# Building a strand-edged minibinder against a response regulator

The surface covered here combines an exposed strand edge with greasy ground on either side. On the target, strand residues I76 to S80 line up with the binder's first strand. Helix residues F87, A88, A91, I92 and V94 flank them on one side, and M1, V3, I48, L19 and F20 form a hydrophobic patch on the other. Charge sits at the margins: R75 at one end, D22, D23 and E25 near the binder's helix.

The target is a response regulator transcription factor from Pseudomonadota, and the sequence may be one domain of it. The binder is a 78-residue minibinder. Nothing here was measured in the laboratory: structures and binding effects alike are computed.

Target sequence: MRVLIVDDHRIVASGCRALFADDPEIDILEAPDAESGEREFSERHPDICVLDINLPTVSGFELARRLLARDASARIIMFSMNDDPVFAARAIEVGA

Starting design: QPYLNIAVITKDDGKYNVTVARVDPNKPEGLVVTAKGKEPIYLAAFVTKDGKGAHLVVSADKDKARKKIEEAHAKYNQ

Structure prediction before any mutation:
Amino acid sequence: MRVLIVDDHRIVASGCRALFADDPEIDILEAPDAESGEREFSERHPDICVLDINLPTVSGFELARRLLARDASARIIMFSMNDDPVFAARAIEVGA
Amino acid sequence: QPYLNIAVITKDDGKYNVTVARVDPNKPEGLVVTAKGKEPIYLAAFVTKDGKGAHLVVSADKDKARKKIEEAHAKYNQ
């Protein structure tokens, strides 16, 4: 299984790598920004994408829109640490 | 209280499916990620009690995802 992580902060990527370090079934792809993330998505065909909301220049929600526009079968996980009172509303707006 | 907000976003027949979950340090949460024509992926997550980290496991095997996240939760939140 191939997991693309798009995150310009290493906290989530480090946590995911620690849990997957000894799992030969999991292949982790990392991208530090939306442009790199779109390239890896198109070239490597990840099974699932894990996106941080706060990316340089483009929000993770906008990246999610772009990936789903390229491939309607894309599976996107968005995450936010801490108190983000508008997170659910922003996630739903991806579909608007 | 430290939380991890998770949204799972997929598209089916031109419609978006959005599932939102909130994960706290007291228990791991599990979600199923589906898409038309693809096998399901199982997601498990928890937040560390200090609120400074999150752990996320994905697997095609539900039991493997559960075991990994339970082991990590016990290790990091003891």

In the starting model, binder residues N5, A7 and I9 paired backbone to backbone with target residues S80, M78 and I76. Each round below altered the working design, meaning the best one so far.

## Round 1: N to F at position 5, A to Y at 7, V to L at 20

N to F at position 5, A to Y at 7 and V to L at 20 together gave predicted affinity at parity with the starting design, which stayed in place. Positions 5 and 7 lie on the first strand, 20 on the second. F5 kept its backbone pairing with S80 but lost the side-chain hydrogen bond to N82's backbone and the contact with F87. Y7 reached I53, F61, A88 and A91, while L20 lost V20's contacts with F87 and A88. Gains and losses may simply have offset each other.

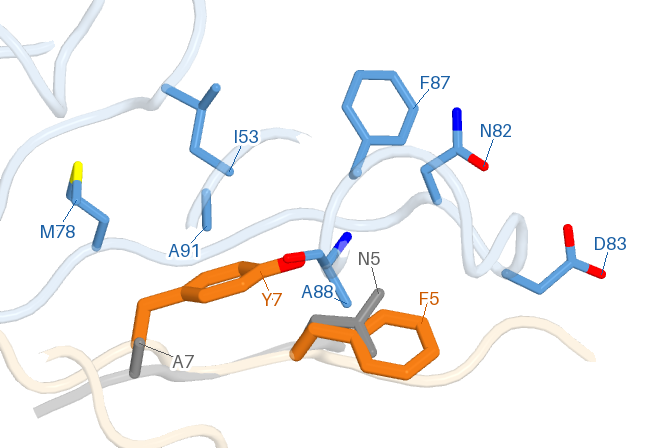
The mutations A to Y at 7 and N to F at 5, with the old side chains gray, the new ones orange and target residues including M78, N82, F87 and A91 blue. Here and below, any dashes link polar atoms that lie close in one sampled model; the text goes by what most predictions agree on, which may be fewer bonds.

## Round 2: Y to L at position 3, L to F at 4, Y to L at 76

Predicted binding by the variant with Y to L at position 3, L to F at 4 and Y to L at 76 trailed that of the working design by a wide margin, so none was kept. Before the change, L4 on the first strand sat against F79 and M81, Y3 lightly touched S80 to N82, and Y76 on the helix grazed A18. The model of the variant could not be placed reliably on the target, so its contacts explain nothing, and the blame cannot be divided.

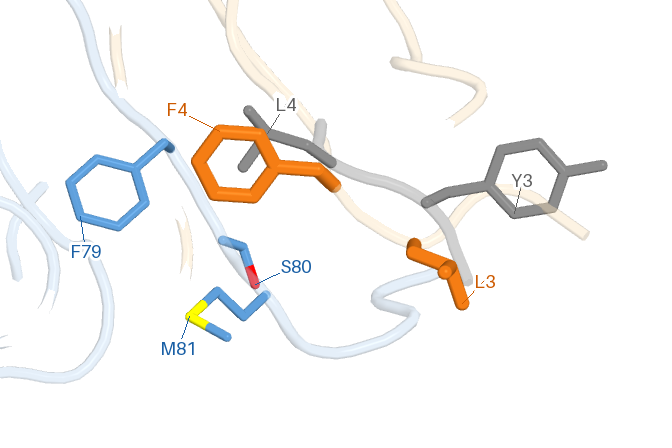
The mutations L to F at 4 and Y to L at 3, near target residues F79, S80 and M81.

## Round 3: I to F at position 9, I to V at 41, K to R at 52

I to F at position 9, I to V at 41 and K to R at 52 were evaluated together, and the predicted call was unfavorable; the working design stood. F9 kept its backbone pairing with I76 and touched more of the target, adding I76, M78 and A91 to V94. V41, on the fourth strand, lost I41's contacts with D47 and R75. Position 52 hardly changed. The shorter valine may have cost more than the larger phenylalanine returned, though the round does not separate them.

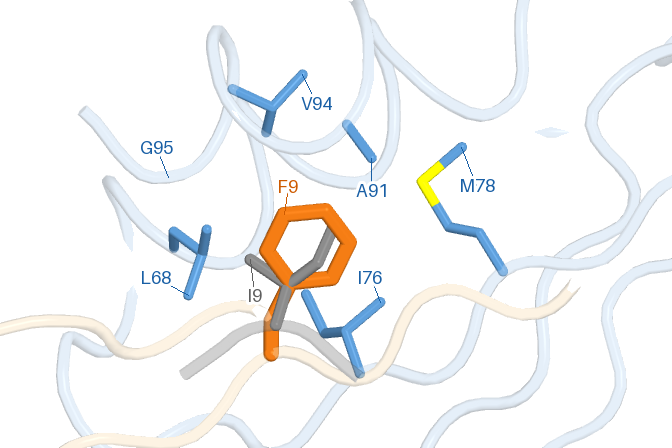
The mutation I to F at 9, beside target residues I76, M78, A91 and V94.

## Round 4: N to D at position 5, H to F at 55

N to D at position 5 with H to F at 55 was expected to strengthen the complex, and both mutations were carried forward. D5 kept the backbone pairing with S80 and the contact with F87, but lost the side-chain hydrogen bond to N82's backbone. On the fifth strand, F55 touched G15 as well as L19, where H55 had met only L19. Phenylalanine is the more hydrophobic side chain, which probably suits L19, but the pair was tested together and neither can claim the gain.

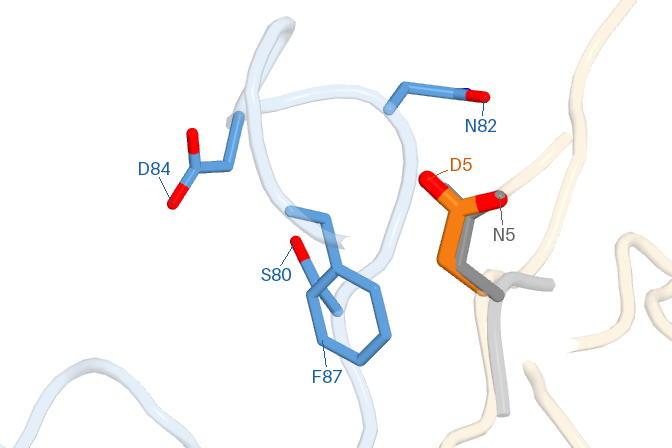
The mutation N to D at 5, near target residues S80, N82, D84 and F87.

## Round 5: V to G at position 8, V to A at 57, A to I at 60

The binder with V to G at position 8, V to A at 57 and A to I at 60 was predicted to be a comparable hit to the working design, which was retained. V8 had only grazed I76 and I77, and G8 still touched I76. A57, on the fifth strand, kept F20 but lost L19, as expected of a smaller side chain. Position 60 brushed M1 before and after. These look like lightly loaded positions.

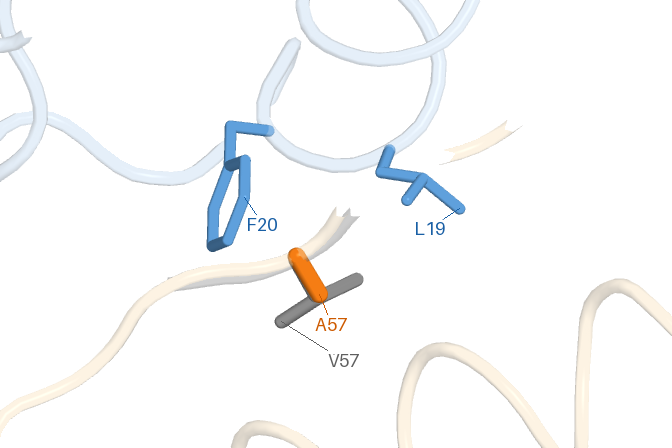
The mutation V to A at 57, facing target residues L19 and F20.

## Round 6: Q to I at position 1, V to W at 33

The variant with Q to I at position 1 and V to W at 33 was predicted to be a weaker binder than the working design, and was dropped. Position 1 had no steady target contact either way. On the third strand, V33 had touched I48, R75 and I77; W33 kept I48 and I77 but lost R75. Nearby, A35 also lost R75, and K38 lost its hydrogen bond to S73. Tryptophan's bulk may have disturbed this edge, despite a new salt bridge between R22 and the target's D83.

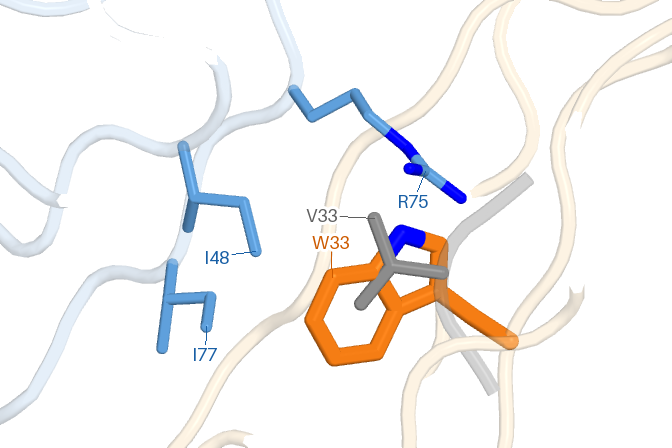
The mutation V to W at 33, beside target residues I48, R75 and I77.

## Round 7: L to Y at position 4, Y to N at 16, L to R at 43

For L to Y at position 4, Y to N at 16 and L to R at 43, the prediction was a large loss of affinity, and the working design was unchanged. The three original side chains had met hydrophobic ground: L4 on F79 and M81, Y16 on L68 and G95, L43 on I77. The variant had no dependable placement, so its contacts cannot be compared. Putting a charged arginine where leucine met I77 is a plausible contributor, but not an isolated one.

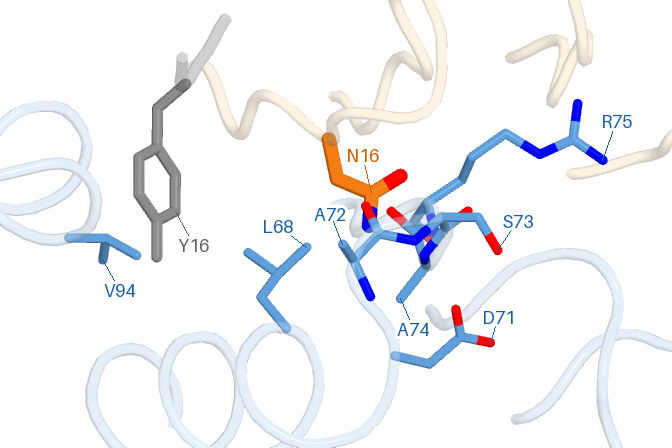
The mutation Y to N at 16, with the variant laid onto the earlier design's pose near target residues L68, R75 and V94.

## Round 8: L to Y at position 4, A to V at 60

Predicted binding by the variant with L to Y at position 4 and A to V at 60 trailed far behind that of the working design, and neither mutation was kept. Y4 still sat against F79 and M81, and position 60 still only brushed M1. Elsewhere, V33 lost I48, K38 lost its hydrogen bond to S73 and L56 lost V12. The preserved contacts at position 4 do not explain so large a drop; tyrosine's added size and polarity there may be poorly tolerated.

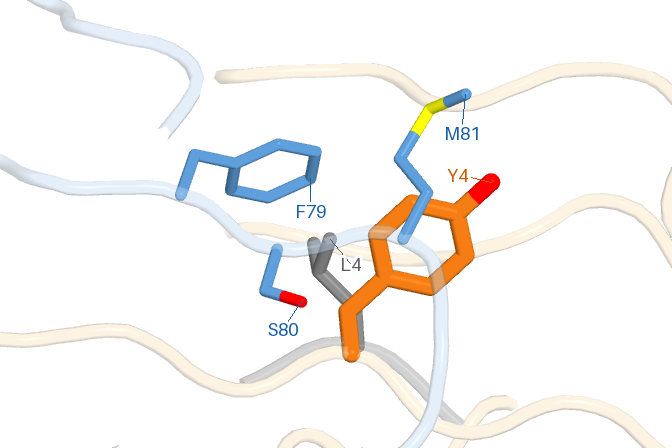
The mutation L to Y at 4, against target residues F79, S80 and M81.

## Round 9: L to E at position 4, K to L at 68

L to E at position 4 and K to L at 68 were evaluated together, and the predicted call was strongly unfavorable, so the working design held. L4 had packed against F79 and M81. K68, on the helix, had offered its side chain to L19's backbone and lain against F20. No trustworthy arrangement emerged for the variant. A negative charge in place of leucine beside F79 and M81 is a likely problem, but the loss of K68 was tested at the same time.

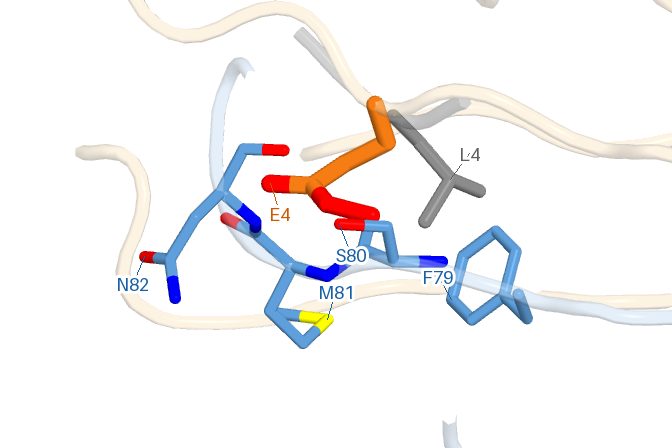
The mutation L to E at 4, near target residues F79, S80, M81 and N82.

## Round 10: I to V at position 6, E to V at 29, V to L at 58

I to V at position 6, E to V at 29 and V to L at 58 were together expected to strengthen the complex, and all three joined the working design. V6 only grazed the target, as I6 had, and position 29 had no steady contact before or after. The visible change was on the fifth strand: V58 had met M1 and V3, while L58 met V3, F20, I48 and I77. The longer side chain probably fills this hydrophobic patch better, although the mutations were not separated.

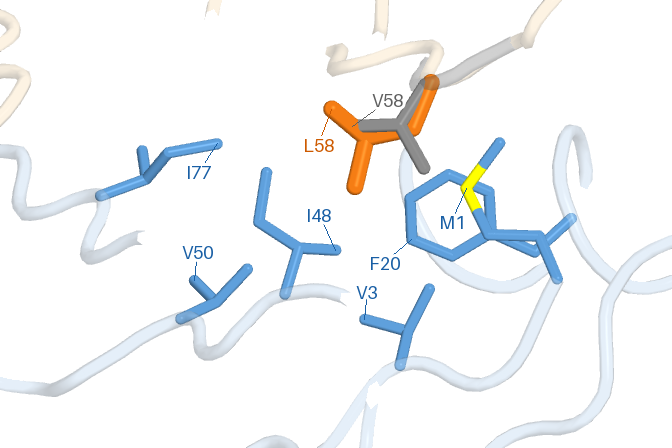
The mutation V to L at 58, among target residues M1, V3, F20, I48 and I77.

## Round 11: A to H at position 35, K to N at 38, L to M at 58

The binder with A to H at position 35, K to N at 38 and L to M at 58 was predicted to be a much weaker hit than the working design, which remained. H35 exchanged R75 for S73. N38 lost the side-chain hydrogen bonds K38 had made to S73 and its backbone, and merely grazed R75. M58 kept V3 and I48 and gained V50, but lost F20 and I77. Losing the polar anchor at S73 may have hurt, with the other two changes as possible partners.

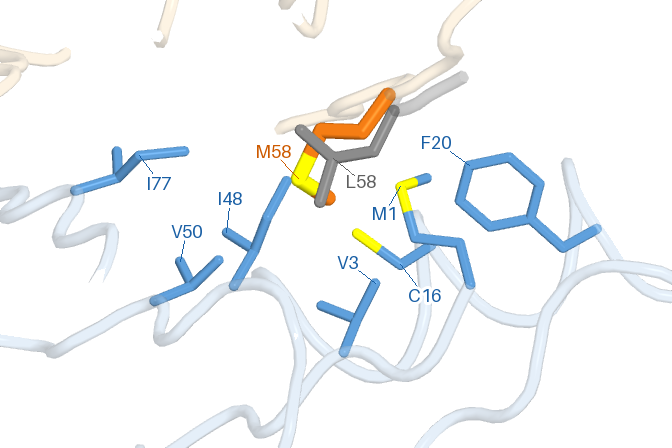
The mutation L to M at 58, among target residues V3, F20, I48, V50 and I77.

## Round 12: L to I at position 4, I to T at 41, G to F at 53

The variant with L to I at position 4, I to T at 41 and G to F at 53 was predicted to be a far weaker binder than the working design, and was set aside. I4 kept M81 but lost F79. T41 kept M1 and I48, lost D47, and exchanged its packing on R75 for a hydrogen bond. F53, in a loop, newly met V12 and F79. Threonine's smaller, more polar side chain probably suits the greasy ground at 41 less well, but three changes share the loss.

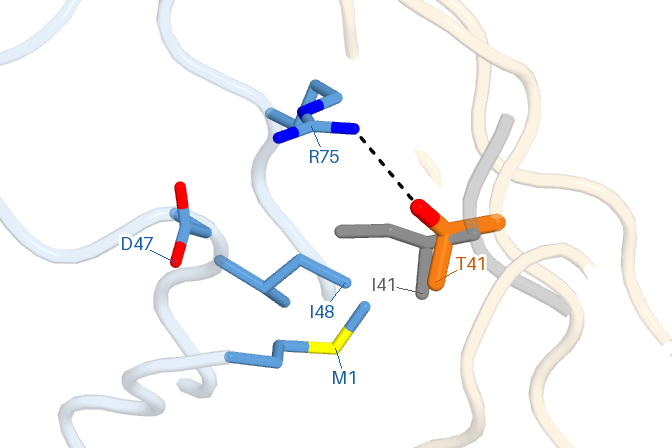
The mutation I to T at 41, near target residues M1, D47, I48 and R75.

## Round 13: L to Q at position 4, K to L at 64

For L to Q at position 4 and K to L at 64, the prediction was a large loss of affinity, leaving the working design as it was. Q4 touched F79, S80 and M81, one residue more than L4 had. K64, on the helix, had formed salt bridges with D23 and E25, and L64 made no steady contact. The lost charge pairing offers one reason; a polar side chain at position 4 may be another.

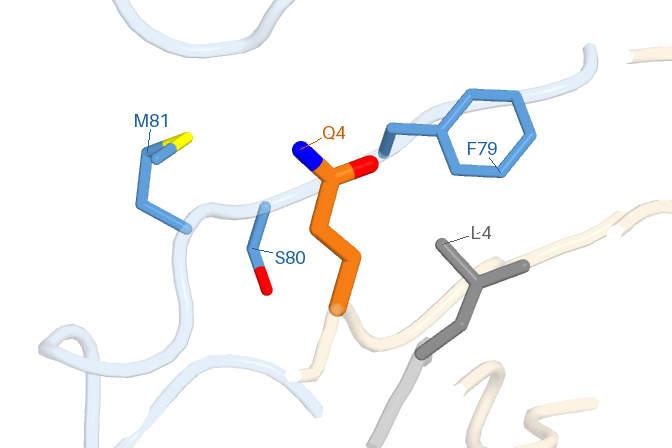
The mutation L to Q at 4, against target residues F79, S80 and M81.

## Round 14: G to E at position 53, A to K at 60

Predicted binding by the variant with G to E at position 53 and A to K at 60 resembled that of the working design, and neither mutation was adopted. Both positions lie in loops at the rim. E53 grazed I11 and M81, where G53 had grazed M81 alone, and K60 gave up A60's faint touch on M1. With so little contact at stake, a small effect is unsurprising.

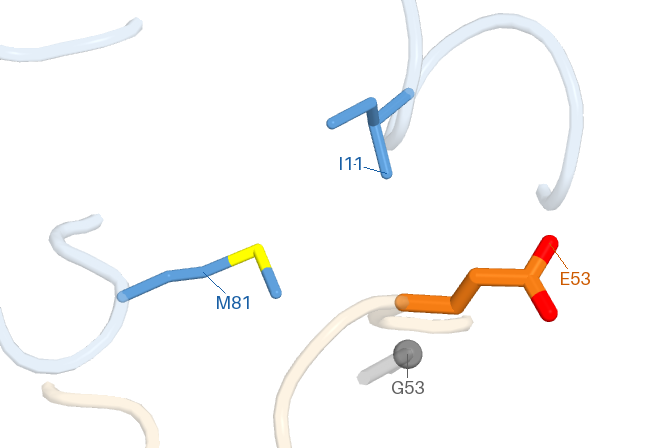
The mutation G to E at 53, near target residues I11 and M81.

## Round 15: V to E at position 8, I to V at 9, I to V at 41

V to E at position 8, I to V at 9 and I to V at 41 were evaluated together, and the predicted call was strongly unfavorable; nothing was carried forward. E8 lay against I77, where V8 had only grazed I76. V9 kept its backbone pairing with I76 and touched M78, but lost V94. V41 kept M1 and R75 while losing D47 and I48. A charged glutamate against isoleucine is a poor match, and two shortened side chains may have added to the damage.

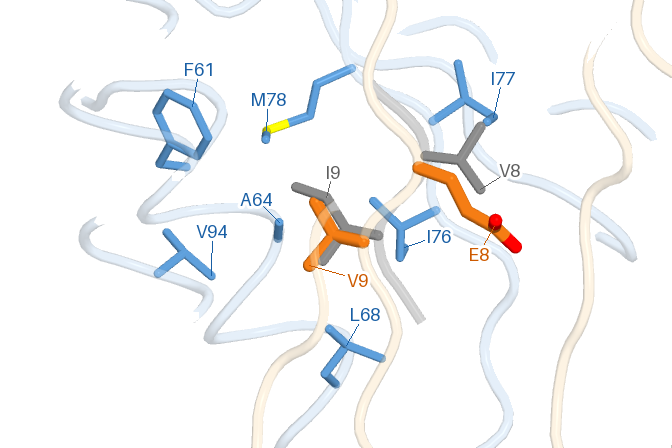
The mutations I to V at 9 and V to E at 8, near target residues I76, I77, M78 and V94.

## Round 16: V to I at position 18, T to K at 34, A to K at 35

V to I at position 18, T to K at 34 and A to K at 35 were expected to leave the complex essentially unchanged, and the working design was kept. I18 met A91 and I92 just as V18 had. K34 lost a faint touch on R75. K35 gained a side-chain hydrogen bond to A72's backbone and contact with S73, while still lying against R75. Yet E39 lost its backbone hydrogen bond to R75, and I41 lost R75 too. Bringing lysines close to an arginine may have offset the new bond.

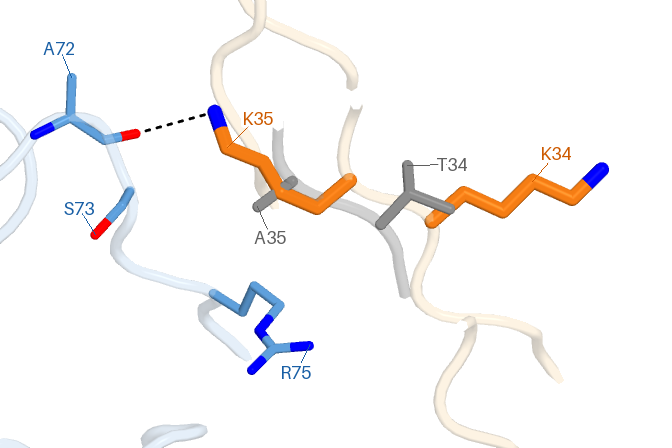
The mutations A to K at 35 and T to K at 34, beside target residues A72, S73 and R75.

## Round 17: D to E at position 5, A to P at 35, L to V at 58

The binder with D to E at position 5, A to P at 35 and L to V at 58 was predicted to be a much weaker hit than the working design, which stayed. E5 kept both the pairing with S80 and the contact with F87, and P35 still met R75. V58 kept I48 and I77 but lost V3 and F20, while V33 lost I48 and R75. The shorter side chain at 58 probably left the patch less well filled, though the contacts do not fully account for the size of the drop.

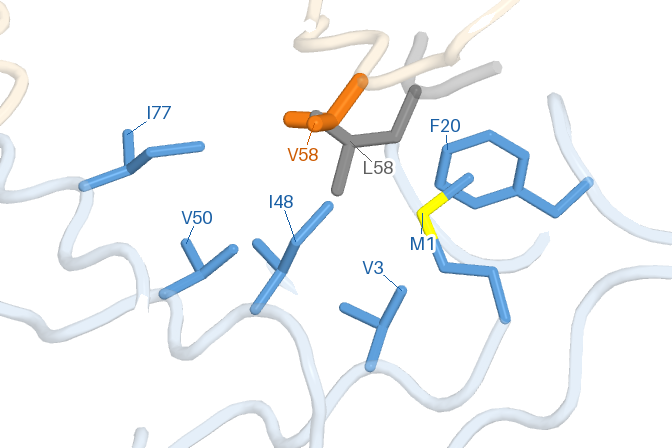
The mutation L to V at 58, among target residues V3, F20, I48 and I77.

## Round 18: A to Y at position 7, I to V at 41, K to E at 68

The variant with A to Y at position 7, I to V at 41 and K to E at 68 was predicted to be a weaker binder than the working design, and was not kept. Y7 held its backbone pairing with M78 and reached I53, F61 and A91, but lost F87. V41 lost D47 and R75. On the helix, K68 had lightly touched L19, D22 and D23; E68 touched only L19. A negative charge near those two aspartates is unfavorable in principle, but its share of the loss is unknown.

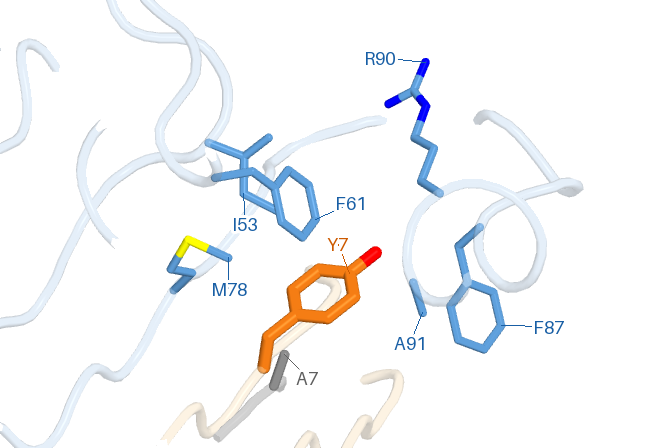
The mutation A to Y at 7, near target residues I53, F61, M78, F87 and A91.

## Round 19: Y to P at position 16, A to Q at 35, A to L at 72

For Y to P at position 16, A to Q at 35 and A to L at 72, the prediction was a gain in affinity, and all three entered the working design. P16 kept G95 but lost L68 and V94. Q35 kept R75, added S73 and made a side-chain hydrogen bond to S73's backbone. L72 still only grazed L19. The uncharged, polar glutamine suits a site beside R75 and may have helped, but the three mutations were not tested apart.

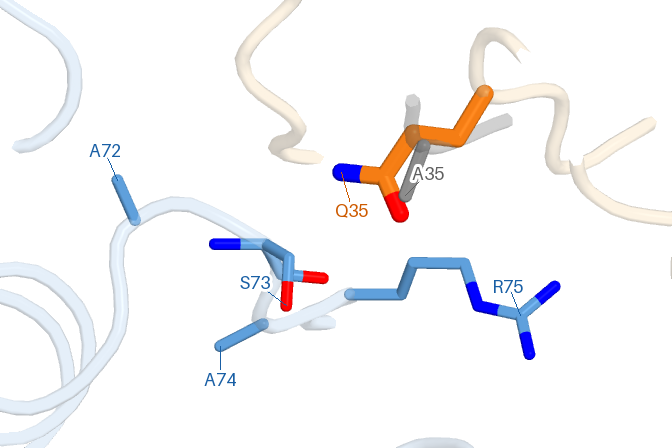
The mutation A to Q at 35, beside target residues A72, S73, A74 and R75.

## The final design

The product of round 19 was the best design overall, and its predicted binding was far stronger than the starting design's. It differs from the start by D5, V6, P16, V29, Q35, F55, L58 and L72.

Final design: QPYLDVAVITKDDGKPNVTVARVDPNKPVGLVVTQKGKEPIYLAAFVTKDGKGAFLVLSADKDKARKKIEELHAKYNQ

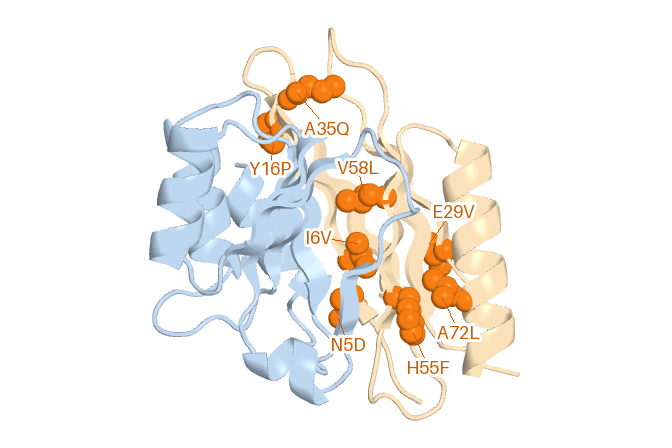
The whole final complex, with the target pale blue, the binder pale orange and the side chains that differ from the start shown as orange spheres.

## What this target wants from a binder

The predictions favor a first strand that pairs with the target's I76, M78 and S80 through binder positions 9, 7 and 5. Leucine is the safest choice at position 4, against F79: phenylalanine, tyrosine, glutamate, isoleucine and glutamine all came with large predicted losses, though always alongside other mutations. Aspartate at 5 appeared in a gain, and glutamate there in a loss. Isoleucine at 9 is favored over phenylalanine or valine, with the same caution about combined changes.

The patch around V3, F20 and I77 favors leucine at position 58; valine and methionine each accompanied a large loss when they replaced it. Isoleucine at 41 also seems worth keeping, since valine and threonine appeared only in weaker variants. Phenylalanine at 55 is a reasonable partner for L19.

Near S73 and R75, the predictions favor glutamine at 35 and lysine at 38, whose side chains both bond to S73's backbone. On the helix, lysine at 64 suits the acidic D23. At 68 the evidence is less clear, but both leucine and glutamate came with losses.

What to avoid is charge against the hydrophobic strand, as with glutamate at 8, and shortened side chains in the greasy patch. Rim positions such as 53 and 60 offer more freedom, but probably little reward. Extra contacts alone are a poor guide: several variants gained them and were still predicted to bind less well.